Designing a nanobody against pyridoxamine 5'-phosphate oxidase from Nocardioides

Target sequence: MSIPVDVADLPAAVAGFEQAFLLTTPRNGERAGRVKAVSVAPVVEGGRVRLPGPGRGTVLNVQDNPEATLLFAPTDPAAHSLLVDGRAEVDGDDVVLVATSAVLHRSHA

Starting nanobody, numbered sequentially along the chain: QVQLQESGGGLVQAGGSLRLSCAVSGITSSFHFRYWYRQAPGKQRELVAIILKSGITYYADSAKGRFTISRDNTKNTVYLQMDNLKPEDTAVYYCNAQDRRTLYWGQGTQVTVSS

A model of the two together, with the target as the first chain:
């Protein structure tokens, strides 16, 4: 089940998680459509989330396709995850995700 | 030994109100997320409401406008005020707590709404 979370509430929601992954997908080239997932240490600034140094492959994916998802995964697989969708921008070696929507999600039990 | 215990359930006529409570024992730390779930006979468990440590709240569509989740951090307790109850609200109500690592479940309290 999913519950919408206001983007303005992200700082409060993110505080409940220890780990996050940035998911990017190129639209062009040999790896088109192939999701790349990397561990990240997000810095949340309101509706913007800075992702320091996520790696060159991730930066290239963002330059090709700015649609990205940030996943906050719990250690306990039965707990809720936080999924943040948005459009990503490159800032030097960093990626900045401009969040457009967020949900708390839990698998059916 | 973290334990969650719901209370305040019972039998109530349609249109009535109930206030559920969920106390936590066995730990002094607060939880980032507190939840109320319910499960009606023969149905899957469904989320009713969430409250964050900050006090921010979210509700399932079925609960909006009728139910209010709140928390008292000094008592480590979460509440569900249920107003204008309907027979379709009949279920076992469970509280949960989620910290950064672990999800904890309560035992459940029965709510029965007669027509």
């Amino acid at each position: 089940m999913s519950i919408p979370v206001d983007v303005a509430d992200l700082p409060a929601a993110v505080a409940g998680f220890e780990q996050a992954f940035l998911l990017t997908t190129p639209r062009n080239g040999e790896r088109a459509g192939r999701v790349k997932a990397v561990s990240v240490a997000p810095v949340v600034e309101g509706g913007r989330v800075r992702l320091p140094g996520p790696g060159r492959g991730t930066v290239l994916n963002v330059q090709d396709n700015p649609e990205a998802t940030l996943l906050f995964a719990p250690t306990d697989p039965a707990a809720h995850s936080l999924l943040v969708d948005g459009r990503a921008e490159v800032d030097g070696d960093d990626v900045v995700l401009v969040a457009t929507s967020a949900v708390l999600h839990r698998s059916h039990a | 030994q973290v334990q969650l215990q719901e209370s305040g359930g019972g039998l109530v006529q349609a249109g009535g109100s109930l206030r559920l409570s969920c106390a936590v024992s066995g730990i002094t730390s607060s939880f980032h997320f507190r939840y109320w779930y319910r499960q009606a006979p023969g149905k899957q468990r469904e989320l009713v409401a969430i409250i964050l440590k900050s006090g921010i709240t979210y509700y399932a569509d079925s609960a909006k406008g009728r139910f209010t989740i709140s928390r008292d951090n000094t008592k480590n307790t979460v509440y569900l005020q249920m107003d204008n109850l309907k027979p379709e609200d009949t279920a076992v109500y469970y509280c949960n707590a989620q910290d950064r690592r672990t999800l904890y479940w309560g035992q459940g309290t029965q709510v029965t709404v007669s027509s």

No experiment stands behind these structures or binding outcomes; all are computed predictions.

1. The first mutant has phenylalanine in place of the binder's Leu52, a CDR2 residue resting on the target's helical Ala12 and Ala13. Is this favourable or unfavourable for binding? Prediction: strongly favourable, and the mutant becomes the current lead. The ring keeps both alanines and also reaches target Val5 and Leu104, while binder His32 gains a hydrogen bond to the backbone of target Ala15. The larger side chain probably fills this nonpolar patch more fully.

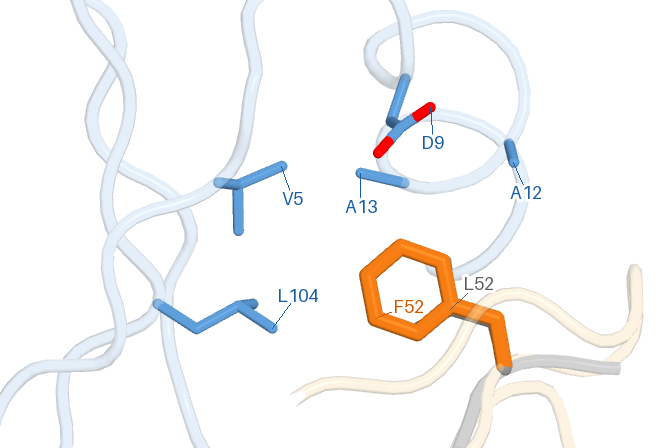
Phenylalanine in place of Leu52 near target Val5, Ala12, Ala13 and Leu104, with the old side chain gray, the new one orange and target residues blue. Only one of the repeated predictions is pictured each time, with dashes for its possible hydrogen bonds; only those that persist from model to model count as bonds in the text.

2. Next, the binder takes tyrosine in place of Phe52, threonine in place of Asp99 and methionine in place of Arg101. Phe52 fills the patch just described; in CDR3, Asp99 grazes target Gly16, and Arg101 forms a salt bridge with Glu18 and a backbone hydrogen bond with Asp76. Does the mutant gain or lose affinity? Prediction: it loses a great deal. No reliable complex emerges. Burying a hydroxyl or losing the salt bridge could be costly, but the replacements cannot be judged separately.

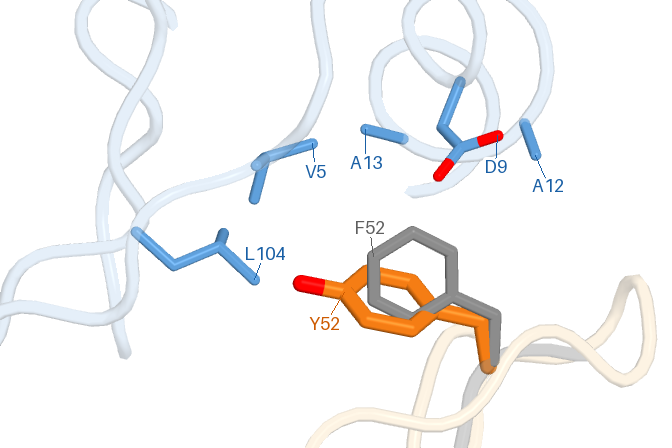
Tyrosine in place of Phe52, overlaid on the earlier pose, near target Val5, Ala12, Ala13 and Leu104.

3. The binder's Tyr35, in CDR1, lies against target His80 and hydrogen-bonds to it. What does arginine in its place do to binding? Prediction: binding becomes much weaker. The mutant has no dependable pose. A flexible, charged chain is probably a poor substitute for a flat ring against this histidine.

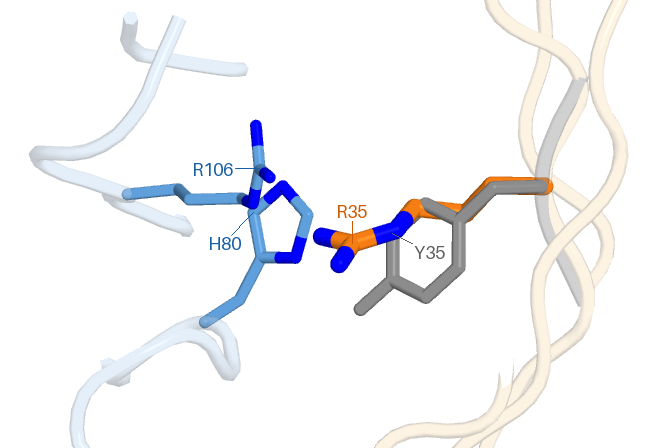
Arginine in place of Tyr35, overlaid on the earlier pose, near target His80 and Arg106.

4. This mutant has aspartate in place of Phe33, arginine in place of Tyr58 and tyrosine in place of Arg100. Phe33 nestles among target Ala13, Gly16, Phe17 and Leu104; Tyr58 touches Val5 and hydrogen-bonds to Asp9 and the Asp6 backbone; Arg100 runs along Gly16 to Glu18, bonding to the Phe17 backbone. Is it an upgrade? Prediction: no, a large downgrade. Its placement is uncertain. A charge in the nonpolar site of Phe33 is one plausible cause among several.

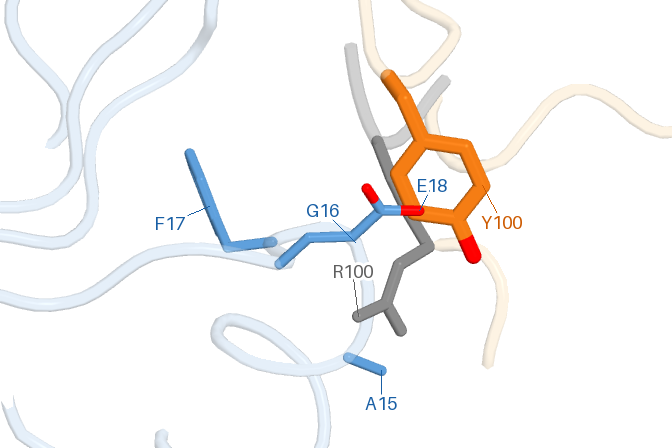
Tyrosine in place of Arg100, near target Ala15, Gly16, Phe17 and Glu18.

5. The binder's Ile56, in CDR2, leans on target Asp9. Does lysine in its place undermine what the current lead does well? Prediction: yes, severely. Although lysine offers an opposite charge to the aspartate, no trustworthy complex forms, leaving no contacts to explain the loss.

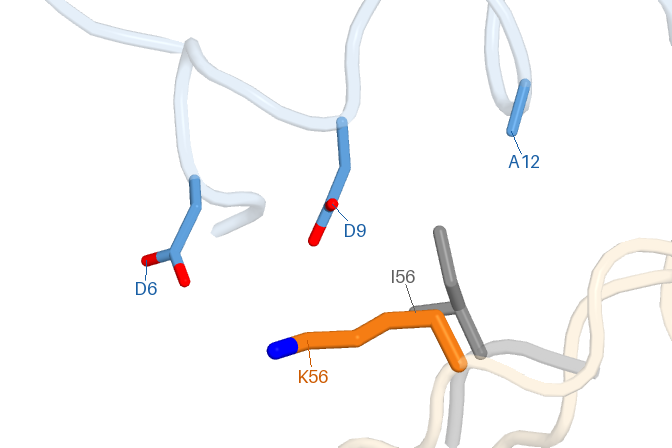
Lysine in place of Ile56, near target Asp6, Asp9 and Ala12.

6. Now the binder has leucine in place of both Phe33 and Phe52, whose rings share target Ala13 and Leu104, and asparagine in place of Arg100, which follows Gly16 to Glu18. Would this hurt its grip? Prediction: yes, it would weaken binding greatly. Leu33 keeps only target Leu104, Leu52 only the alanines, and Asn100 only Glu18, with a hydrogen bond. Binder His32 and Tyr58 lose their bonds to the target backbone. Together, the smaller side chains seem to leave the surface underfilled.

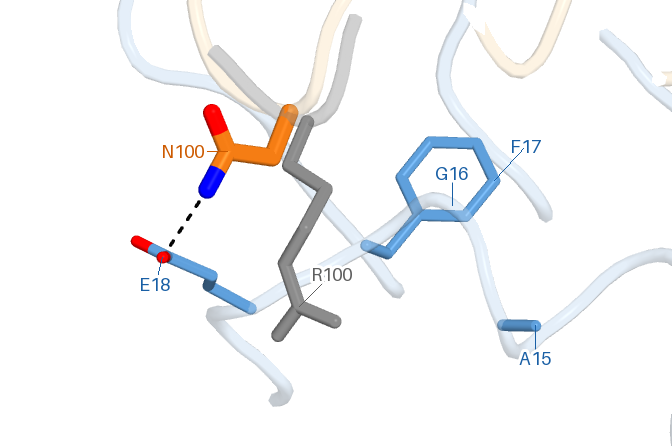
Asparagine in place of Arg100, near target Ala15, Gly16, Phe17 and Glu18.

7. Phenylalanine in place of the binder's Tyr35 removes the hydroxyl from the ring that touches and hydrogen-bonds to target His80. Is that favourable or unfavourable? Prediction: favourable, and this mutant becomes the current lead. The ring still meets His80, though the hydrogen bond goes and binder Phe52 slips off target Val5. The ring seems to matter more than the hydroxyl, which may not repay the cost of leaving water.

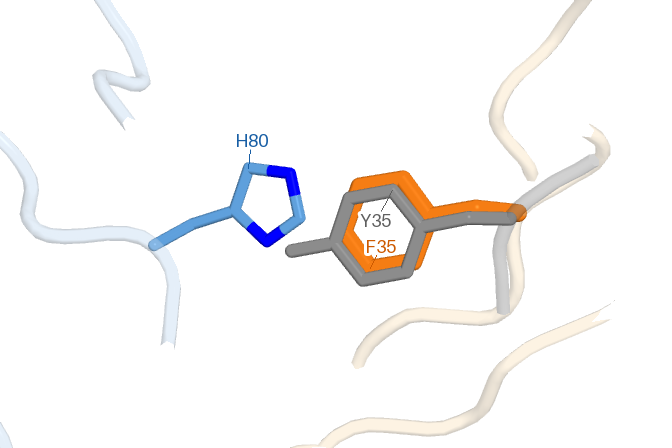
Phenylalanine in place of Tyr35, beside target His80.

8. With glycine in place of Phe33, the binder gives up the side chain touching target Ala13, Gly16, Phe17 and Leu104. Does it gain or lose affinity? Prediction: it loses heavily. No convincing pose remains. Glycine probably leaves a hydrophobic hollow empty and may also loosen CDR1.

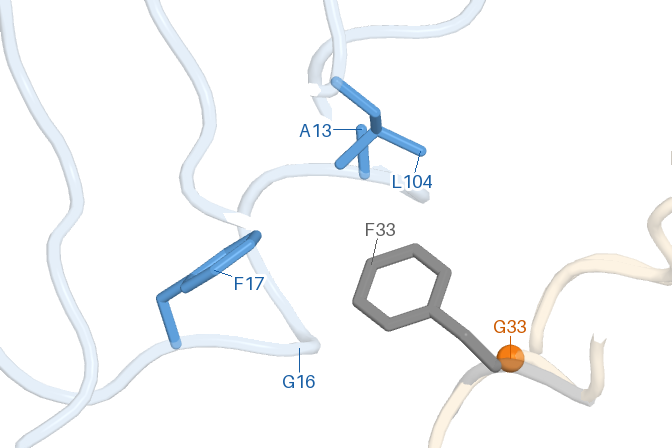
Glycine in place of Phe33, overlaid on the earlier pose, near target Ala13, Gly16, Phe17 and Leu104.

9. Here the binder carries tryptophan in place of Phe33, serine in place of Phe35 and methionine in place of Asp99. The old residues respectively fill that hollow, rest on target His80 and brush Gly16. What is the consequence for binding? Prediction: it becomes far weaker. The complex is unreliable. Tryptophan may crowd the hollow and serine may leave His80 uncovered, but no single culprit is established.

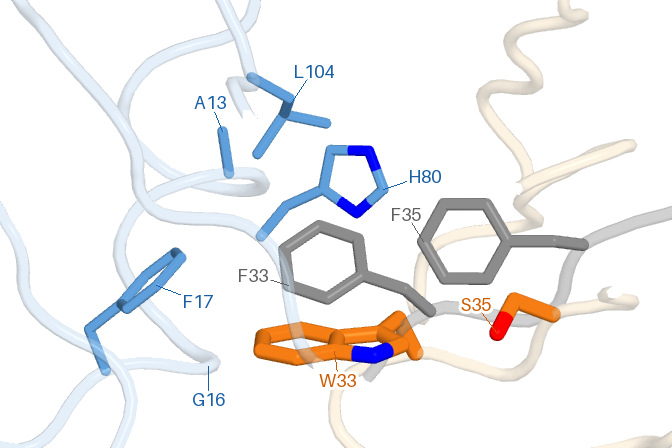
Tryptophan in place of Phe33 and serine in place of Phe35, near target Ala13, Gly16, Phe17, His80 and Leu104.

10. Lysine in place of Ile56, the binder's contact with target Asp9, returns in a lead that now carries Phe35. Is it an upgrade here? Prediction: no, a large downgrade. This time lysine touches Asp9 and forms a salt bridge with it, so the contacts do not explain the result. Perhaps an exposed ion pair is worth less than a compact, branched side chain.

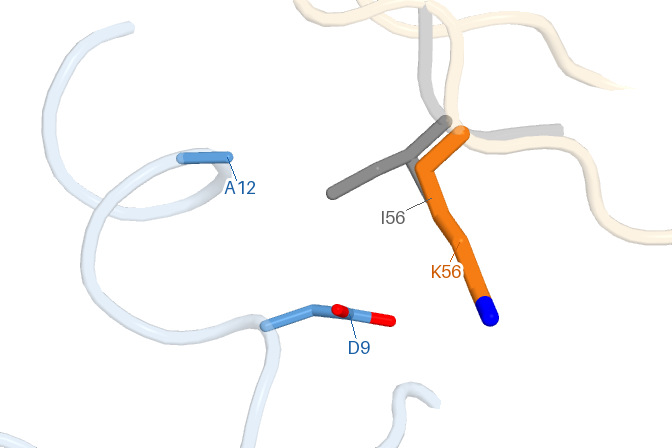
Lysine in place of Ile56, near target Asp9 and Ala12.

11. This mutant has valine in place of Ile50, valine in place of Gln98 and lysine in place of Arg101. Ile50, in CDR2, touches target Ile3; Gln98, in CDR3, touches Ala79 and hydrogen-bonds to the side chain and backbone of His80; Arg101 pairs with Glu18 and bonds to the Asp76 backbone. Does it undermine the current lead? Prediction: yes, badly. It finds no secure position. Valine cannot make glutamine's side-chain hydrogen bonds, which may contribute.

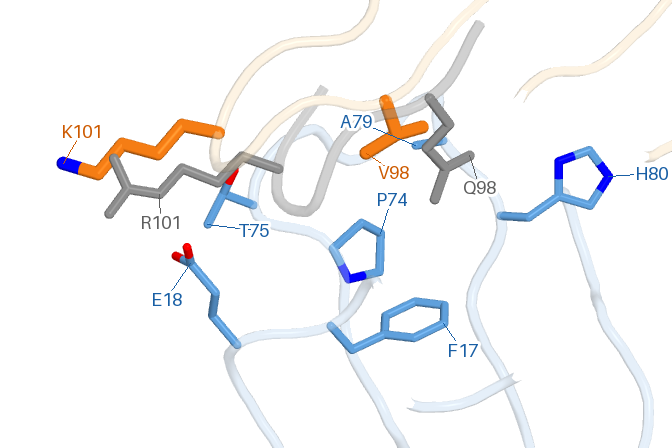
Valine in place of Gln98 and lysine in place of Arg101, near target Glu18, Ala79 and His80.

12. Glutamate in place of the binder's Gln98 keeps the shape that meets target Ala79 and His80 but adds a charge. Would it hurt the grip? Prediction: yes, it would weaken binding. Glu98 retains the same contacts, while binder Leu103 loses touch with His80. A negative charge may be costly to bury against this already acidic target.

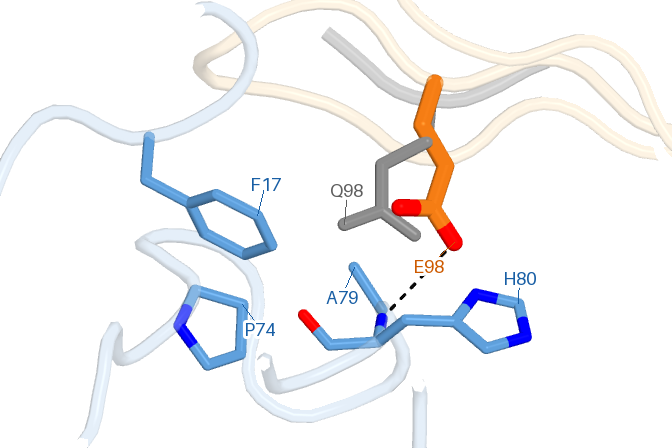
Glutamate in place of Gln98, near target Phe17, Pro74, Ala79 and His80.

13. The binder's Asp99 only skims target Gly16. Is valine in its place favourable or unfavourable? Prediction: very unfavourable. No credible pose results, which so faint a contact cannot explain. Aspartate may instead help shape CDR3, consistent with the losses in the mutants carrying threonine or methionine here.

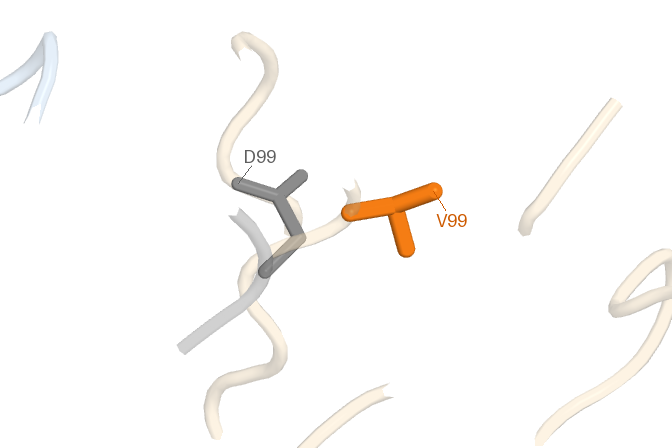
Valine in place of Asp99, with no target residue close enough to be drawn.

14. The binder now takes leucine in place of Ser54, methionine in place of Asp99 and tyrosine in place of Arg101. Ser54, in CDR2, grazes target Ala12, Asp99 grazes Gly16, and Arg101 engages Glu18 and Asp76. Does it gain or lose affinity? Prediction: it loses much of it. The binding arrangement is unresolved. Losing Asp99 might suffice, so little is learned about the other positions.

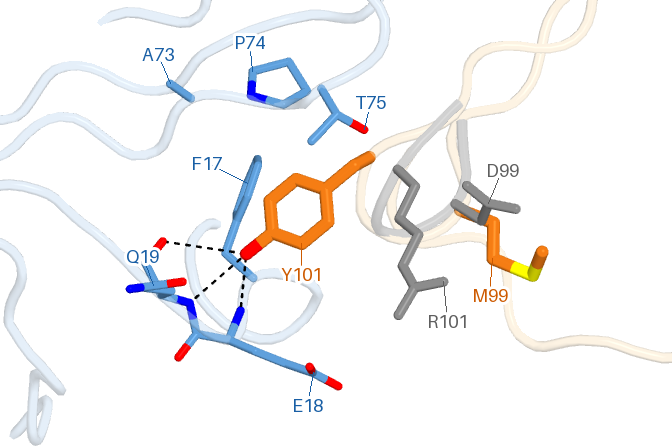
Tyrosine in place of Arg101 and methionine in place of Asp99, near target Phe17, Glu18, Pro74 and Thr75.

15. Consider tryptophan in place of Ser54, phenylalanine in place of Ile56 and glutamine in place of Arg100. These binder residues respectively brush target Ala12, touch Asp9 and follow Gly16 to Glu18. What happens to binding? Prediction: it becomes much weaker. Trp54 covers target Asp9, Ala12 and Ala13, and Gln100 adds a bond to the Ala15 backbone, but Phe56 hardly reaches Asp9. Despite small gains elsewhere, binder Phe33 loses Ala13 and Gly16, and Phe52 loses Ala12. The added bulk may push these rings off the helix.

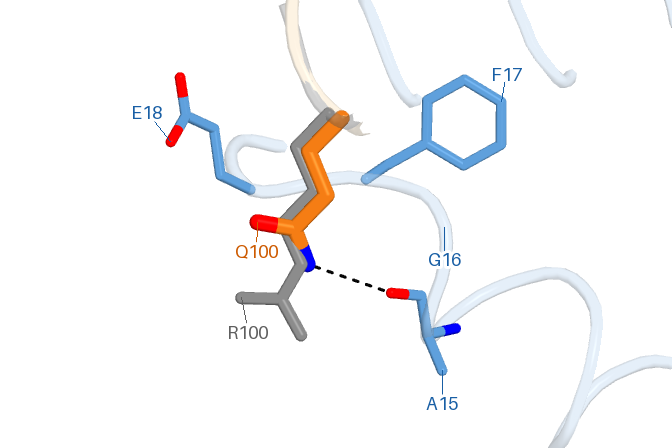
Glutamine in place of Arg100, near target Ala15, Gly16, Phe17 and Glu18.

16. This mutant has leucine in place of Ile50, lysine in place of Arg100 and glutamate in place of Leu103. Ile50 touches target Ile3 and Arg100 lines Gly16 to Glu18; Leu103, in CDR3, touches Ala79 and His80 and bonds through its backbone to Asp76. Is it an upgrade? Prediction: yes, and it becomes the current lead. Leu50 only skims Ile3 and Leu104, Lys100 keeps arginine's contacts, and Glu103 retains Ala79 and forms a salt bridge with target Arg106. Binder Phe35 reaches Ile3, Thr102 bonds to Asp76, and Arg101 leaves Glu18 while gaining a backbone bond to Thr75. CDR3 may sit better, though no one replacement can claim the gain.

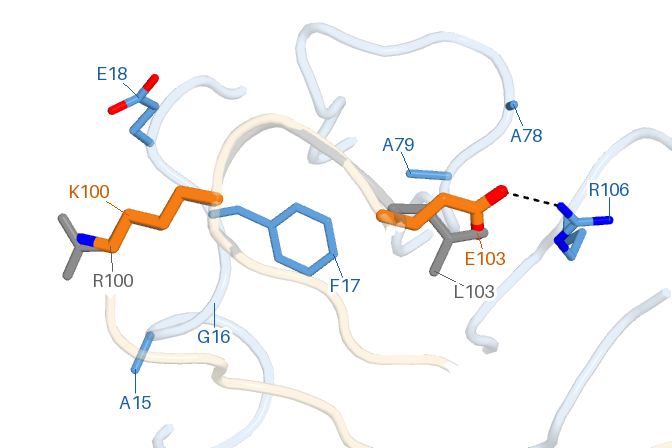
Lysine in place of Arg100 and glutamate in place of Leu103, near target Gly16, Phe17, Glu18, Ala79 and Arg106.

17. The binder's Glu103 touches target Ala79 and pairs with Arg106. Does glutamine in its place undermine the current lead? Prediction: no, it keeps pace, and the lead retains glutamate. Gln103 holds Ala79 without the salt bridge, suggesting that the charge pair adds little.

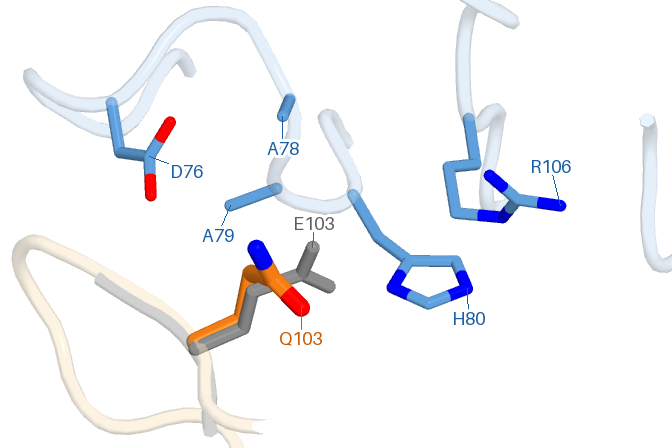
Glutamine in place of Glu103, near target Asp76, Ala78, Ala79, His80 and Arg106.

18. Take isoleucine in place of Leu50, leucine in place of Phe52 and glutamine in place of Glu103. Leu50 skims target Ile3 and Leu104, Phe52 covers Ala12 and Ala13, and Glu103 meets Ala79 and Arg106. Would this hurt the grip? Prediction: yes, greatly. Ile50 rests on Ile3, Leu52 keeps both alanines, and Gln103 trades the salt bridge for a bond to the Ala78 backbone; binder Phe35 loses Ile3. Since glutamine alone looks neutral, suspicion falls on positions 50 and 52, especially the ring that helps in mutant 1.

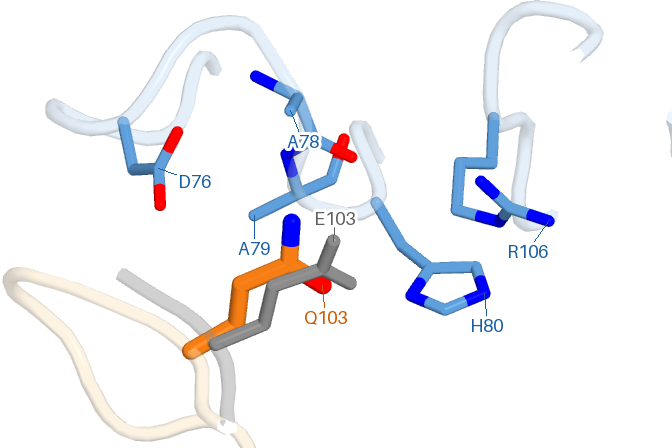
Glutamine in place of Glu103, near target Ala78, Ala79, His80 and Arg106.

The best design overall is mutant 16, predicted to bind far better than the start, with a confidently modelled interface. It carries Phe35, Leu50, Phe52, Lys100 and Glu103.

Final sequence: QVQLQESGGGLVQAGGSLRLSCAVSGITSSFHFRFWYRQAPGKQRELVALIFKSGITYYADSAKGRFTISRDNTKNTVYLQMDNLKPEDTAVYYCNAQDKRTEYWGQGTQVTVSS

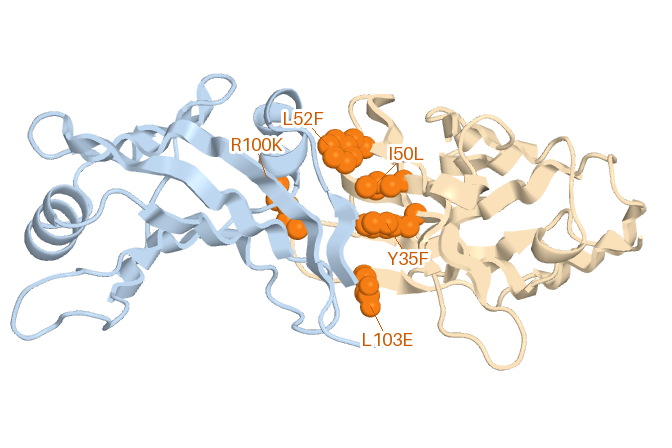
The final complex, with the target pale blue, the binder pale orange and side chains that differ from the start as orange spheres.

The predictions favor phenylalanine at binder positions 33 and 52, covering the nonpolar surface around target Ala12, Ala13, Phe17 and Leu104, and at 35, against His80. They favor keeping Ile56 beside target Asp9 and neutral Gln98 bonded to His80. Binder Tyr58 and Tyr37 also supply hydrogen bonds, to Asp9 and His80 respectively, though neither is tested alone. In CDR3, the best design keeps Asp99, lays a long, positive side chain at 100 along target Gly16 to Glu18, and bonds to Thr75 and Asp76 through residues 101 and 102; position 103 accepts glutamate or glutamine.

The predictions argue against shrinking the rings, adding charge at binder positions 35, 56 or 98, and replacing Asp99 merely because it has little contact with the target. On this surface, they favor a close nonpolar fit over an extra salt bridge.